# Reading an antibody interface on a subtilisin inhibitor domain

The starting design was an antibody Fv modelled against a subtilisin inhibitor domain-containing protein from Actinosynnema. All structures and binding outcomes here came from computation, and none was measured.

Target sequence: MHAKATGLLTALVVAGVVLTPQASAAEATWTDVELMVVHDHGSAVKARLICPPTEESTHPDSQAACAALDAVAGDLDALPVDDQAQCTYEWMPLTASATGMINGTSVQWERQYPNQCVLDSTTGVVFAVEASQPA

Starting Fv: VH: QVQLVQSGAEVKKPGSSVKVSCKASGGPFSNRRYSWVRQAPGQGLEWMGSINAYNGKTNYAQKFQGRVTITADESTSTAYMELSSLRSEDTAVYYCARNFHFELDHWGQGTLVTVSS VL: DIQMTQSPSSVSASVGDRVTITCRASQGIDHALNWYQQKPGKAPKLLIYAALILESGVPSRFSGSGSGTDFTLTISSLQPEDFATYYCQQHYSSYTFGQGTKVEIK

Co-folded model of the target and the binder:
């Protein structure tokens, strides 16, 4: 089914346009990213998030996490903040990171937080890689 | 890449109101919170309040409660701050800023409001 | 309201100097404190959040320390672009800024 796209490539500009993922919406939305939370004392939790979810996705709630990322067009800095959260700023630091692909775009993202409550209130289900284990 | 562009300077009489706009570009608008901070000439910074553009919820500094109204218009990606019953002490540069968490990580260029009496 | 008191109100320093600025809260605020830099005619710029964490893209010569009521911003080796006014800001209850500390060329 891929042979038809190469038959139209008579110019370099046409080849670039033909190679765009306009033919498959699923590939345009593909996400495969490693999410990690590293605590101050060095322990770490990680999950692989695949969107649309597959069995290889190890995130505790891949469907909800994928929906949350889609709502912000894959921009981790745009995740909604729960401004009703009553977090103390007790210093129990942790670092969240995302490495891989979000919506077909390479990502290398990292941010430190003063504690779990602040992380949870700013990233929601996306970095709930331990606390959202299925009941 | 987020940019906050504010409306132009204004000159107002005591007792009137002013409404300053803050247009956001370079990212989603409605999943953000926006704060307003003012600075009187030669003075420090003073937080006035904020709005969560996601749900329309506002928080106001007690000093401005009853005089300030902060709104957001998703269709134009614009936050607004309206200050009523203006006095000469309200002469200041008014900034809008985006909240990331509880920090203000992107700021508009500021809008000078002069209240002459 | 939580009052934030900065000291000194100004400091005269040379390029390469170590500069320290302190901020005191009228009650305990844990680590709910941010630091901003403002140059004349410009909007403030975030430097440090949660008292201790350097904002992305801010030079490593800036650092924050403290918790509770007493906080410090340190510039380990002052550069020409660091002459500015610095503000602390608490967010433990509402938002309150310190009055600012102006760092001037000697």
């Amino acid at each position: 089914m891929h042979a038809k796209a190469t038959g139209l490539l008579t110019a370099l500009v046409v080849a670039g346009v033909v190679l765009t993922p306009q033919a498959s919406a699923a590939e345009a939305t593909w996400t495969d990213v490693e999410l990690m939370v590293v605590h101050d004392h060095g322990s770490a939790v990680k999950a692989r998030l695949i969107c649309p979810p597959t069995e290889e996705s190890t995130h505790p709630d891949s469907q909800a996490a994928c929906a949350a990322l889609d709502a912000v067009a894959g921009d981790l800095d745009a995740l909604p903040v729960d401004d009703q959260a009553q977090c103390t700023y007790e210093w129990m630091p942790l670092t969240a990171s995302a490495t891989g692909m979000i919506n077909g775009t390479s990502v290398q993202w990292e941010r430190q937080y003063p504690n779990q409550c602040v992380l949870d209130s700013t990233t929601g289900v996306v970095f709930a890689v331990e606390a959202s284990q299925p009941a | 890449q987020v940019q906050l562009v504010q409306s132009g300077a204004e000159v107002k009489k005591p007792g009137s109101s002013v409404k300053v706009s803050c247009k956001a570009s370079g990212g989603p608008f409605s999943n953000r919170r926006y704060s307003w901070v003012r600075q009187a000439p030669g003075q420090g910074l003073e937080w006035m309040g904020s709005i969560n553009a996601y749900n329309g919820k506002t928080n106001y500094a007690q000093k401005f409660q009853g005089r300030v109204t902060i709104t957001a218009d998703e269709s134009t990606s614009t936050a607004y701050m309206e200050l009523s019953s203006l006095r000469s002490e309200d002469t200041a540069v008014y900034y809008c800023a985006r909240n990331f968490h509880f920090e203000l990580d992107h700021w508009g260029q500021g809008t000078l409001v002069t209240v002459s009496s | 309201d939580i009052q934030m008191t900065q000291s000194p109100s100004s400091v005269s320093a040379s390029v390469g100097d170590r500069v320290t600025i302190t901020c005191r809260a009228s009650q305990g605020i844990d680590h709910a404190l941010n630091w901003y830099q403002q140059k004349p005619g410009k909007a403030p710029k975030l430097l440090i959040y949660a008292a201790l964490i350097l904002e992305s893209g801010v030079p490593s010569r800036f650092s924050g320390s403290g918790s509770g009521t007493d906080f410090t911003l340190t510039i380990s080796s002052l550069q020409p672009e660091d002459f500015a006014t610095y503000y602390c800001q608490q967010h433990y209850s509402s938002y309150t800024f310190g009055q600012g500390t102006k760092v001037e060329i000697k």

Binder residues are marked HC (heavy chain) or LC (light chain) and numbered sequentially along each chain, without an antibody numbering scheme. Residues with no prefix belong to the target.

The heavy chain's first two binding loops lay along the target loop from A78 to D83, while HC E103 formed a salt bridge with R111. Residues from both chains surrounded Y89, and CDR-L2 covered W91 and the stretch from Q112 to P114. Each variant was built on the current lead, the best design up to that point, and compared with it.

## CDR-H3 and the CDR1 loops

The HC H101F variant was predicted to leave the antibody better able to bind the target. In CDR-H3, the histidine had only grazed V81 and T122, whereas phenylalanine packed against V81, D83, Y89, V118, S121 and T122. A larger, nonpolar ring probably suited this partly hydrophobic patch. The variant became the current lead.

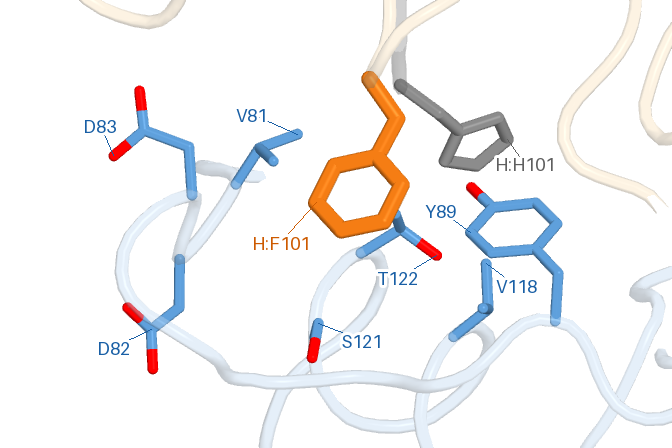
HC H101F near V81, Y89, V118 and T122, with the old side chain gray, the new one orange and target residues blue. Dashes in these pictures mark polar contacts in a single prediction; some don't hold up in repeat predictions, and the text doesn't count them.

Consider HC N31R, in CDR-H1, which sharply lowered predicted affinity. Asparagine had hydrogen-bonded to the A78 backbone, while arginine rested against P80 instead. Also lost were the HC R32 hydrogen bond to the L79 backbone, HC F101 packing on T122 and the HC E103 salt bridge. The long side chain may have unsettled the heavy chain's fit, and asparagine was retained.

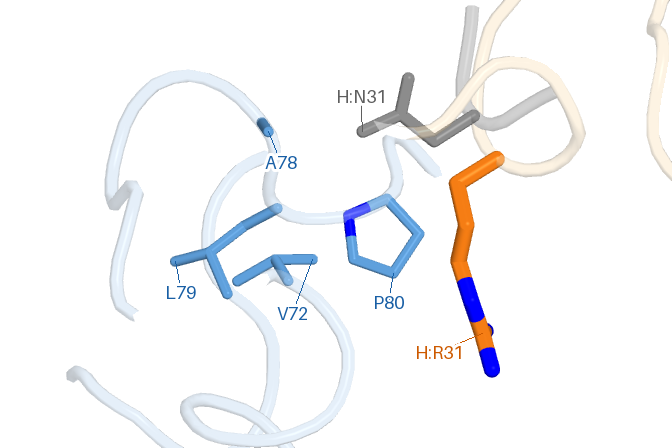
HC N31R beside target residues A78, L79 and P80.

With LC H31S, in CDR-L1, predicted binding went down. Histidine had packed against Y89 and W91 and hydrogen-bonded to the Y89 backbone. Serine offered only a backbone-to-backbone bond with Y89, and a new hydrogen bond from HC Y54 to D83 did not compensate. The missing ring was the likely cost, so histidine stayed.

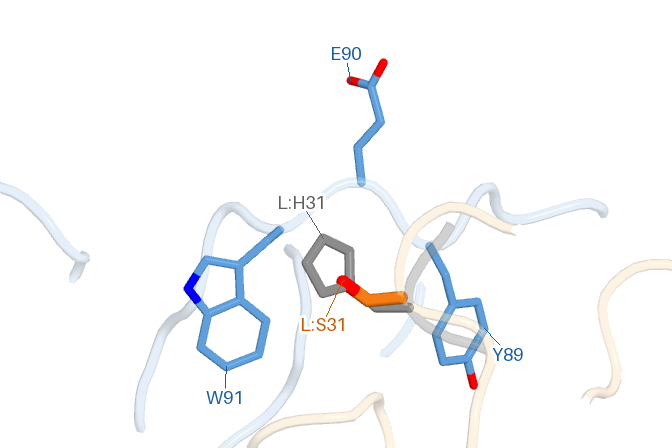
LC H31S with Y89, E90 and W91 of the target.

As a variant of the current lead, HC P28F was predicted to be a much stronger binder. In CDR-H1, proline had packed against A78 alone. Phenylalanine kept that contact and reached V72, plausibly burying more nonpolar surface on these helical residues. The current lead now carried HC P28F/H101F.

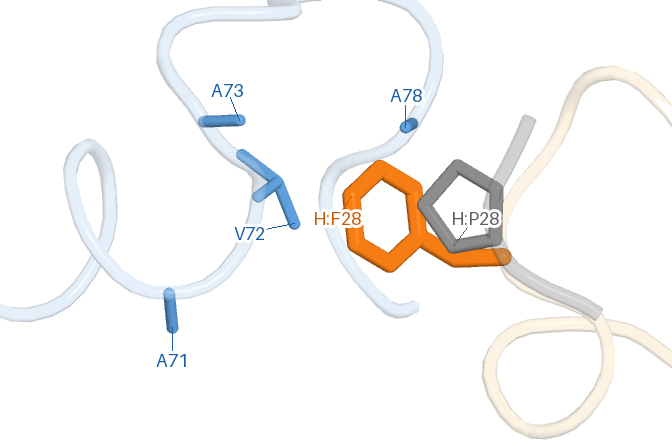
HC P28F next to target residues V72 and A78.

## The CDR3 loops around Y89, R111 and V81

Predicted affinity after LC H91F, in CDR-L3, was reduced. Both rings packed against Y89, and the variant even added a hydrogen bond from the LC Y92 backbone to Y89. The contacts did not explain the decline, and the mutation was dropped.

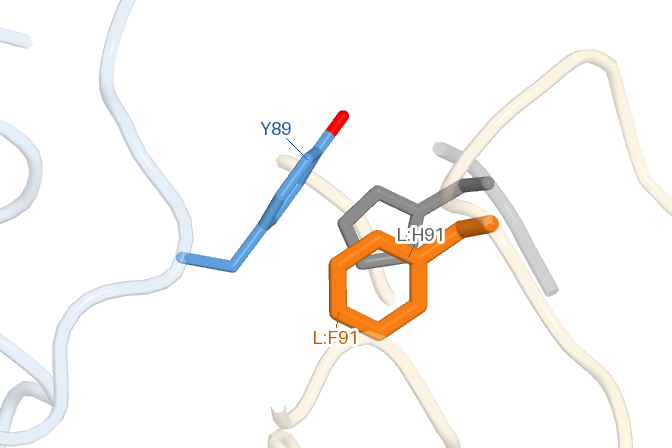
LC H91F alongside target residue Y89.

The HC F100N variant was expected to leave the antibody about as able to bind as before. Phenylalanine had packed against R111, whereas asparagine only brushed V81, R111 and T122. LC E55 gained a salt bridge with R111, and HC F101 lost its packing on T122. Either these changes balanced or the ring had contributed little. The current lead was unchanged.

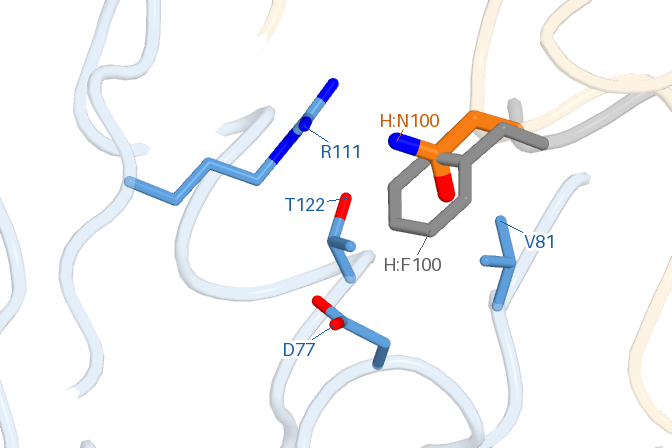
HC F100N among D77, V81, R111 and T122 of the target.

The reversion HC F101H lowered modelled affinity. This time histidine packed against V81 and T122 and hydrogen-bonded to Y89 and S121, but it lacked phenylalanine's packing on V118 and S121. Polar bonds, which must compete with water, seemed a poor exchange for nonpolar burial here. Phenylalanine remained.

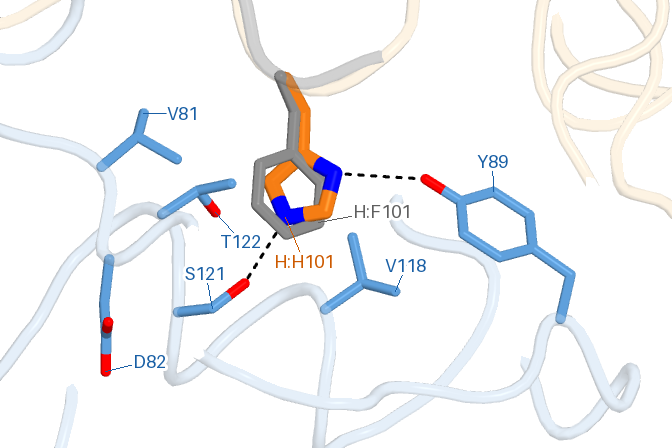
HC F101H with target residues V81, Y89, V118, S121 and T122.

## CDR-L2 between W91 and P114

With LC I53K, predicted binding fell steeply. Isoleucine had nestled against W91, Q112, Y113 and P114. The lysine variant could not be placed reliably, so its contacts were unknown. A charge may have been unwelcome among these rings, and the mutation was discarded.

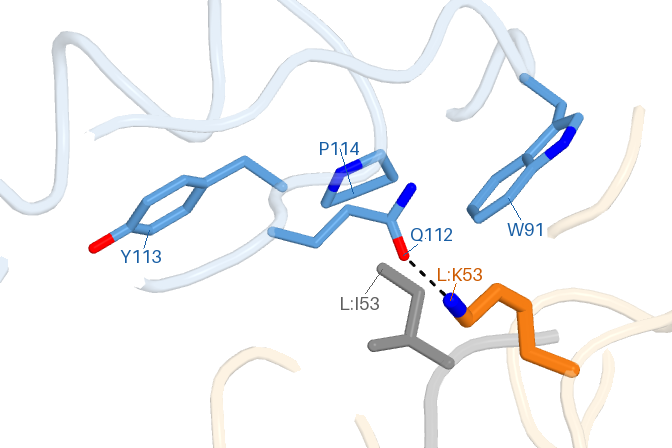
LC I53K by target residues W91, Q112, Y113 and P114.

LC I53W was a far weaker binder than the current lead in the model. Tryptophan kept isoleucine's partners and added P93, while LC E55 gained a salt bridge with R111. However, LC A50 exchanged P114 for W91, and LC D30 lost its packing on Y89. The bulky ring may have displaced its neighbors. Together with lysine, this suggested a site suited to a compact hydrophobe, and isoleucine stayed.

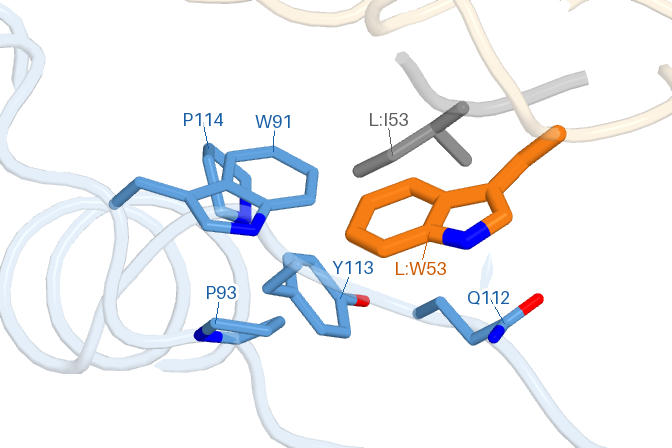
LC I53W with W91, P93, Y113 and P114 of the target.

## CDR-H3 at R111 and V81

Computed affinity after HC F100W was essentially unchanged. Tryptophan packed against R111, as phenylalanine had. Since small, polar asparagine had also been tolerated, this position appeared permissive. The mutation was not carried forward.

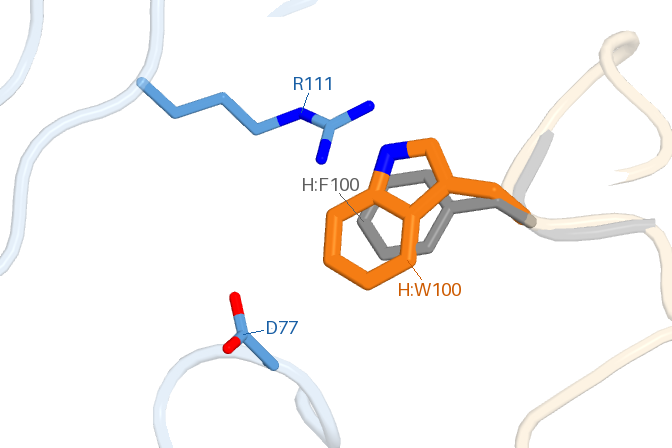
HC F100W near target residues D77 and R111.

The HC F101R variant was predicted to leave the antibody less able to bind. Arginine kept the V81 contact and hydrogen-bonded to Y89 and S121, but gave up packing on V118, S121 and T122. As with histidine, hydrogen bonds apparently could not replace the nonpolar ring, which was kept.

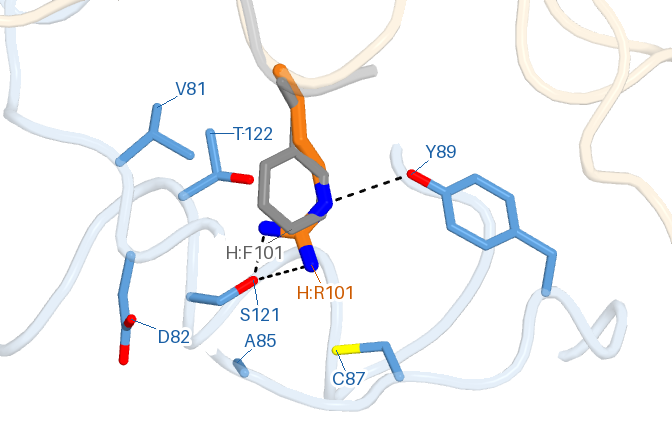
HC F101R among V81, Y89, S121 and T122 of the target.

## Around Y89 and Q112

Consider LC H31K, which greatly lowered predicted affinity. Lysine still packed against W91 but lost histidine's packing on Y89 and its hydrogen bonds to that residue's backbone. Serine had preserved a backbone link and suffered less, suggesting that both the ring and the bonding mattered. Histidine was retained.

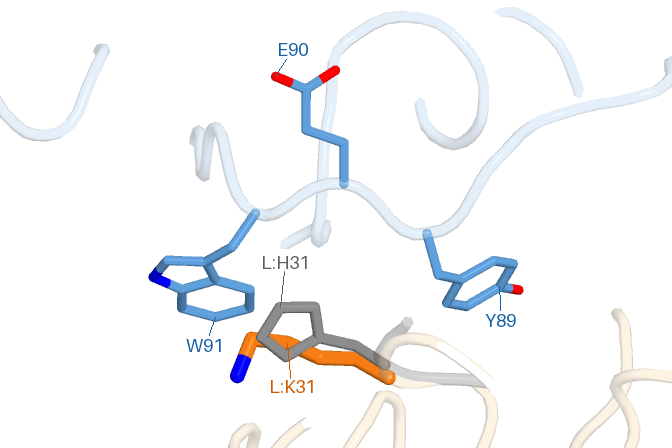
LC H31K beside target residues Y89, E90 and W91.

With the framework mutation LC Y49F, modelled binding decreased. Tyrosine had hydrogen-bonded to the Q112 backbone, whereas phenylalanine made only glancing contact with R111 and Q112. The two differ by just a hydroxyl, making that bond the probable explanation. Tyrosine stayed.

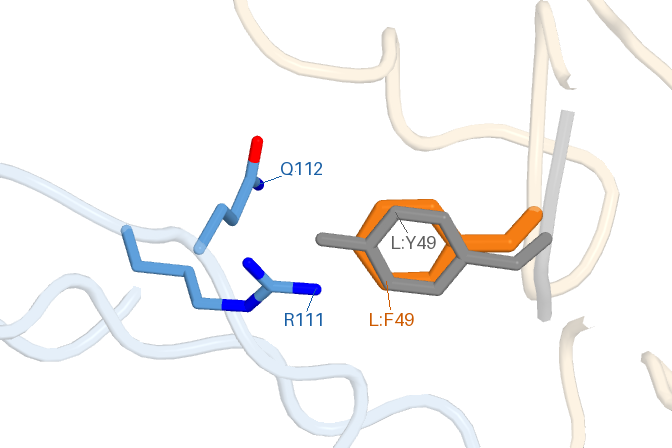
LC Y49F with R111 and Q112 of the target.

HC F102I, in CDR-H3, was predicted to bind about as well as the current lead. Phenylalanine had packed against Y89, which isoleucine scarcely reached. With several light-chain residues already around Y89, this contact may have been dispensable. The mutation was not adopted.

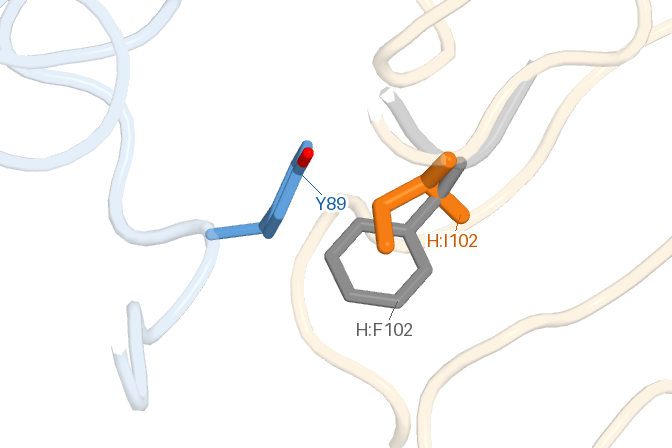
HC F102I next to target residue Y89.

## What the target wants from a binder

The best design overall was HC P28F/H101F. It had a confidently modelled interface and was predicted to bind far better than the starting Fv.

Final Fv: VH: QVQLVQSGAEVKKPGSSVKVSCKASGGFFSNRRYSWVRQAPGQGLEWMGSINAYNGKTNYAQKFQGRVTITADESTSTAYMELSSLRSEDTAVYYCARNFFFELDHWGQGTLVTVSS VL: DIQMTQSPSSVSASVGDRVTITCRASQGIDHALNWYQQKPGKAPKLLIYAALILESGVPSRFSGSGSGTDFTLTISSLQPEDFATYYCQQHYSSYTFGQGTKVEIK

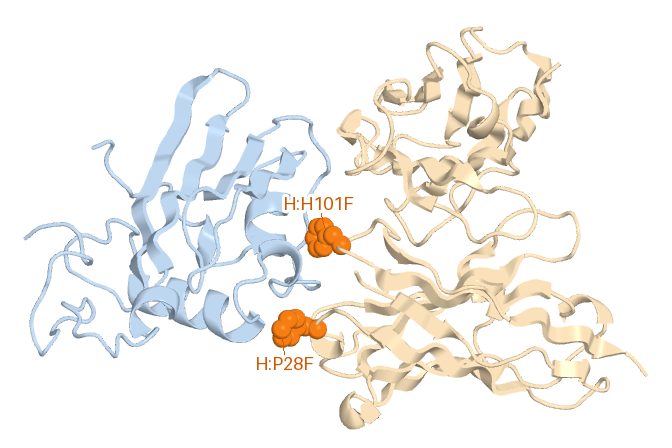
The whole final complex, with the target pale blue, the binder pale orange and the changed side chains as orange spheres.

The predictions favored nonpolar rings at two sites: HC F28 against V72 and A78, and HC F101 against V81, V118, S121 and T122. They favored keeping the side chains that hydrogen-bonded to the target's backbone, namely HC N31 at A78, LC H31 at Y89 and LC Y49 at Q112. They also preferred compact, hydrophobic LC I53 between W91 and P114 and, for unclear reasons, histidine over phenylalanine at LC 91. HC 100 and HC 102 tolerated the substitutions tried.

The models argued against polar side chains at HC 101, a small one at LC 31 and extra bulk at LC 53. Lysine or arginine lowered predicted binding wherever it was introduced, at HC 31, HC 101, LC 31 and LC 53. Overall, the predictions favored covering available nonpolar surface while preserving the existing bonds to the target's backbone.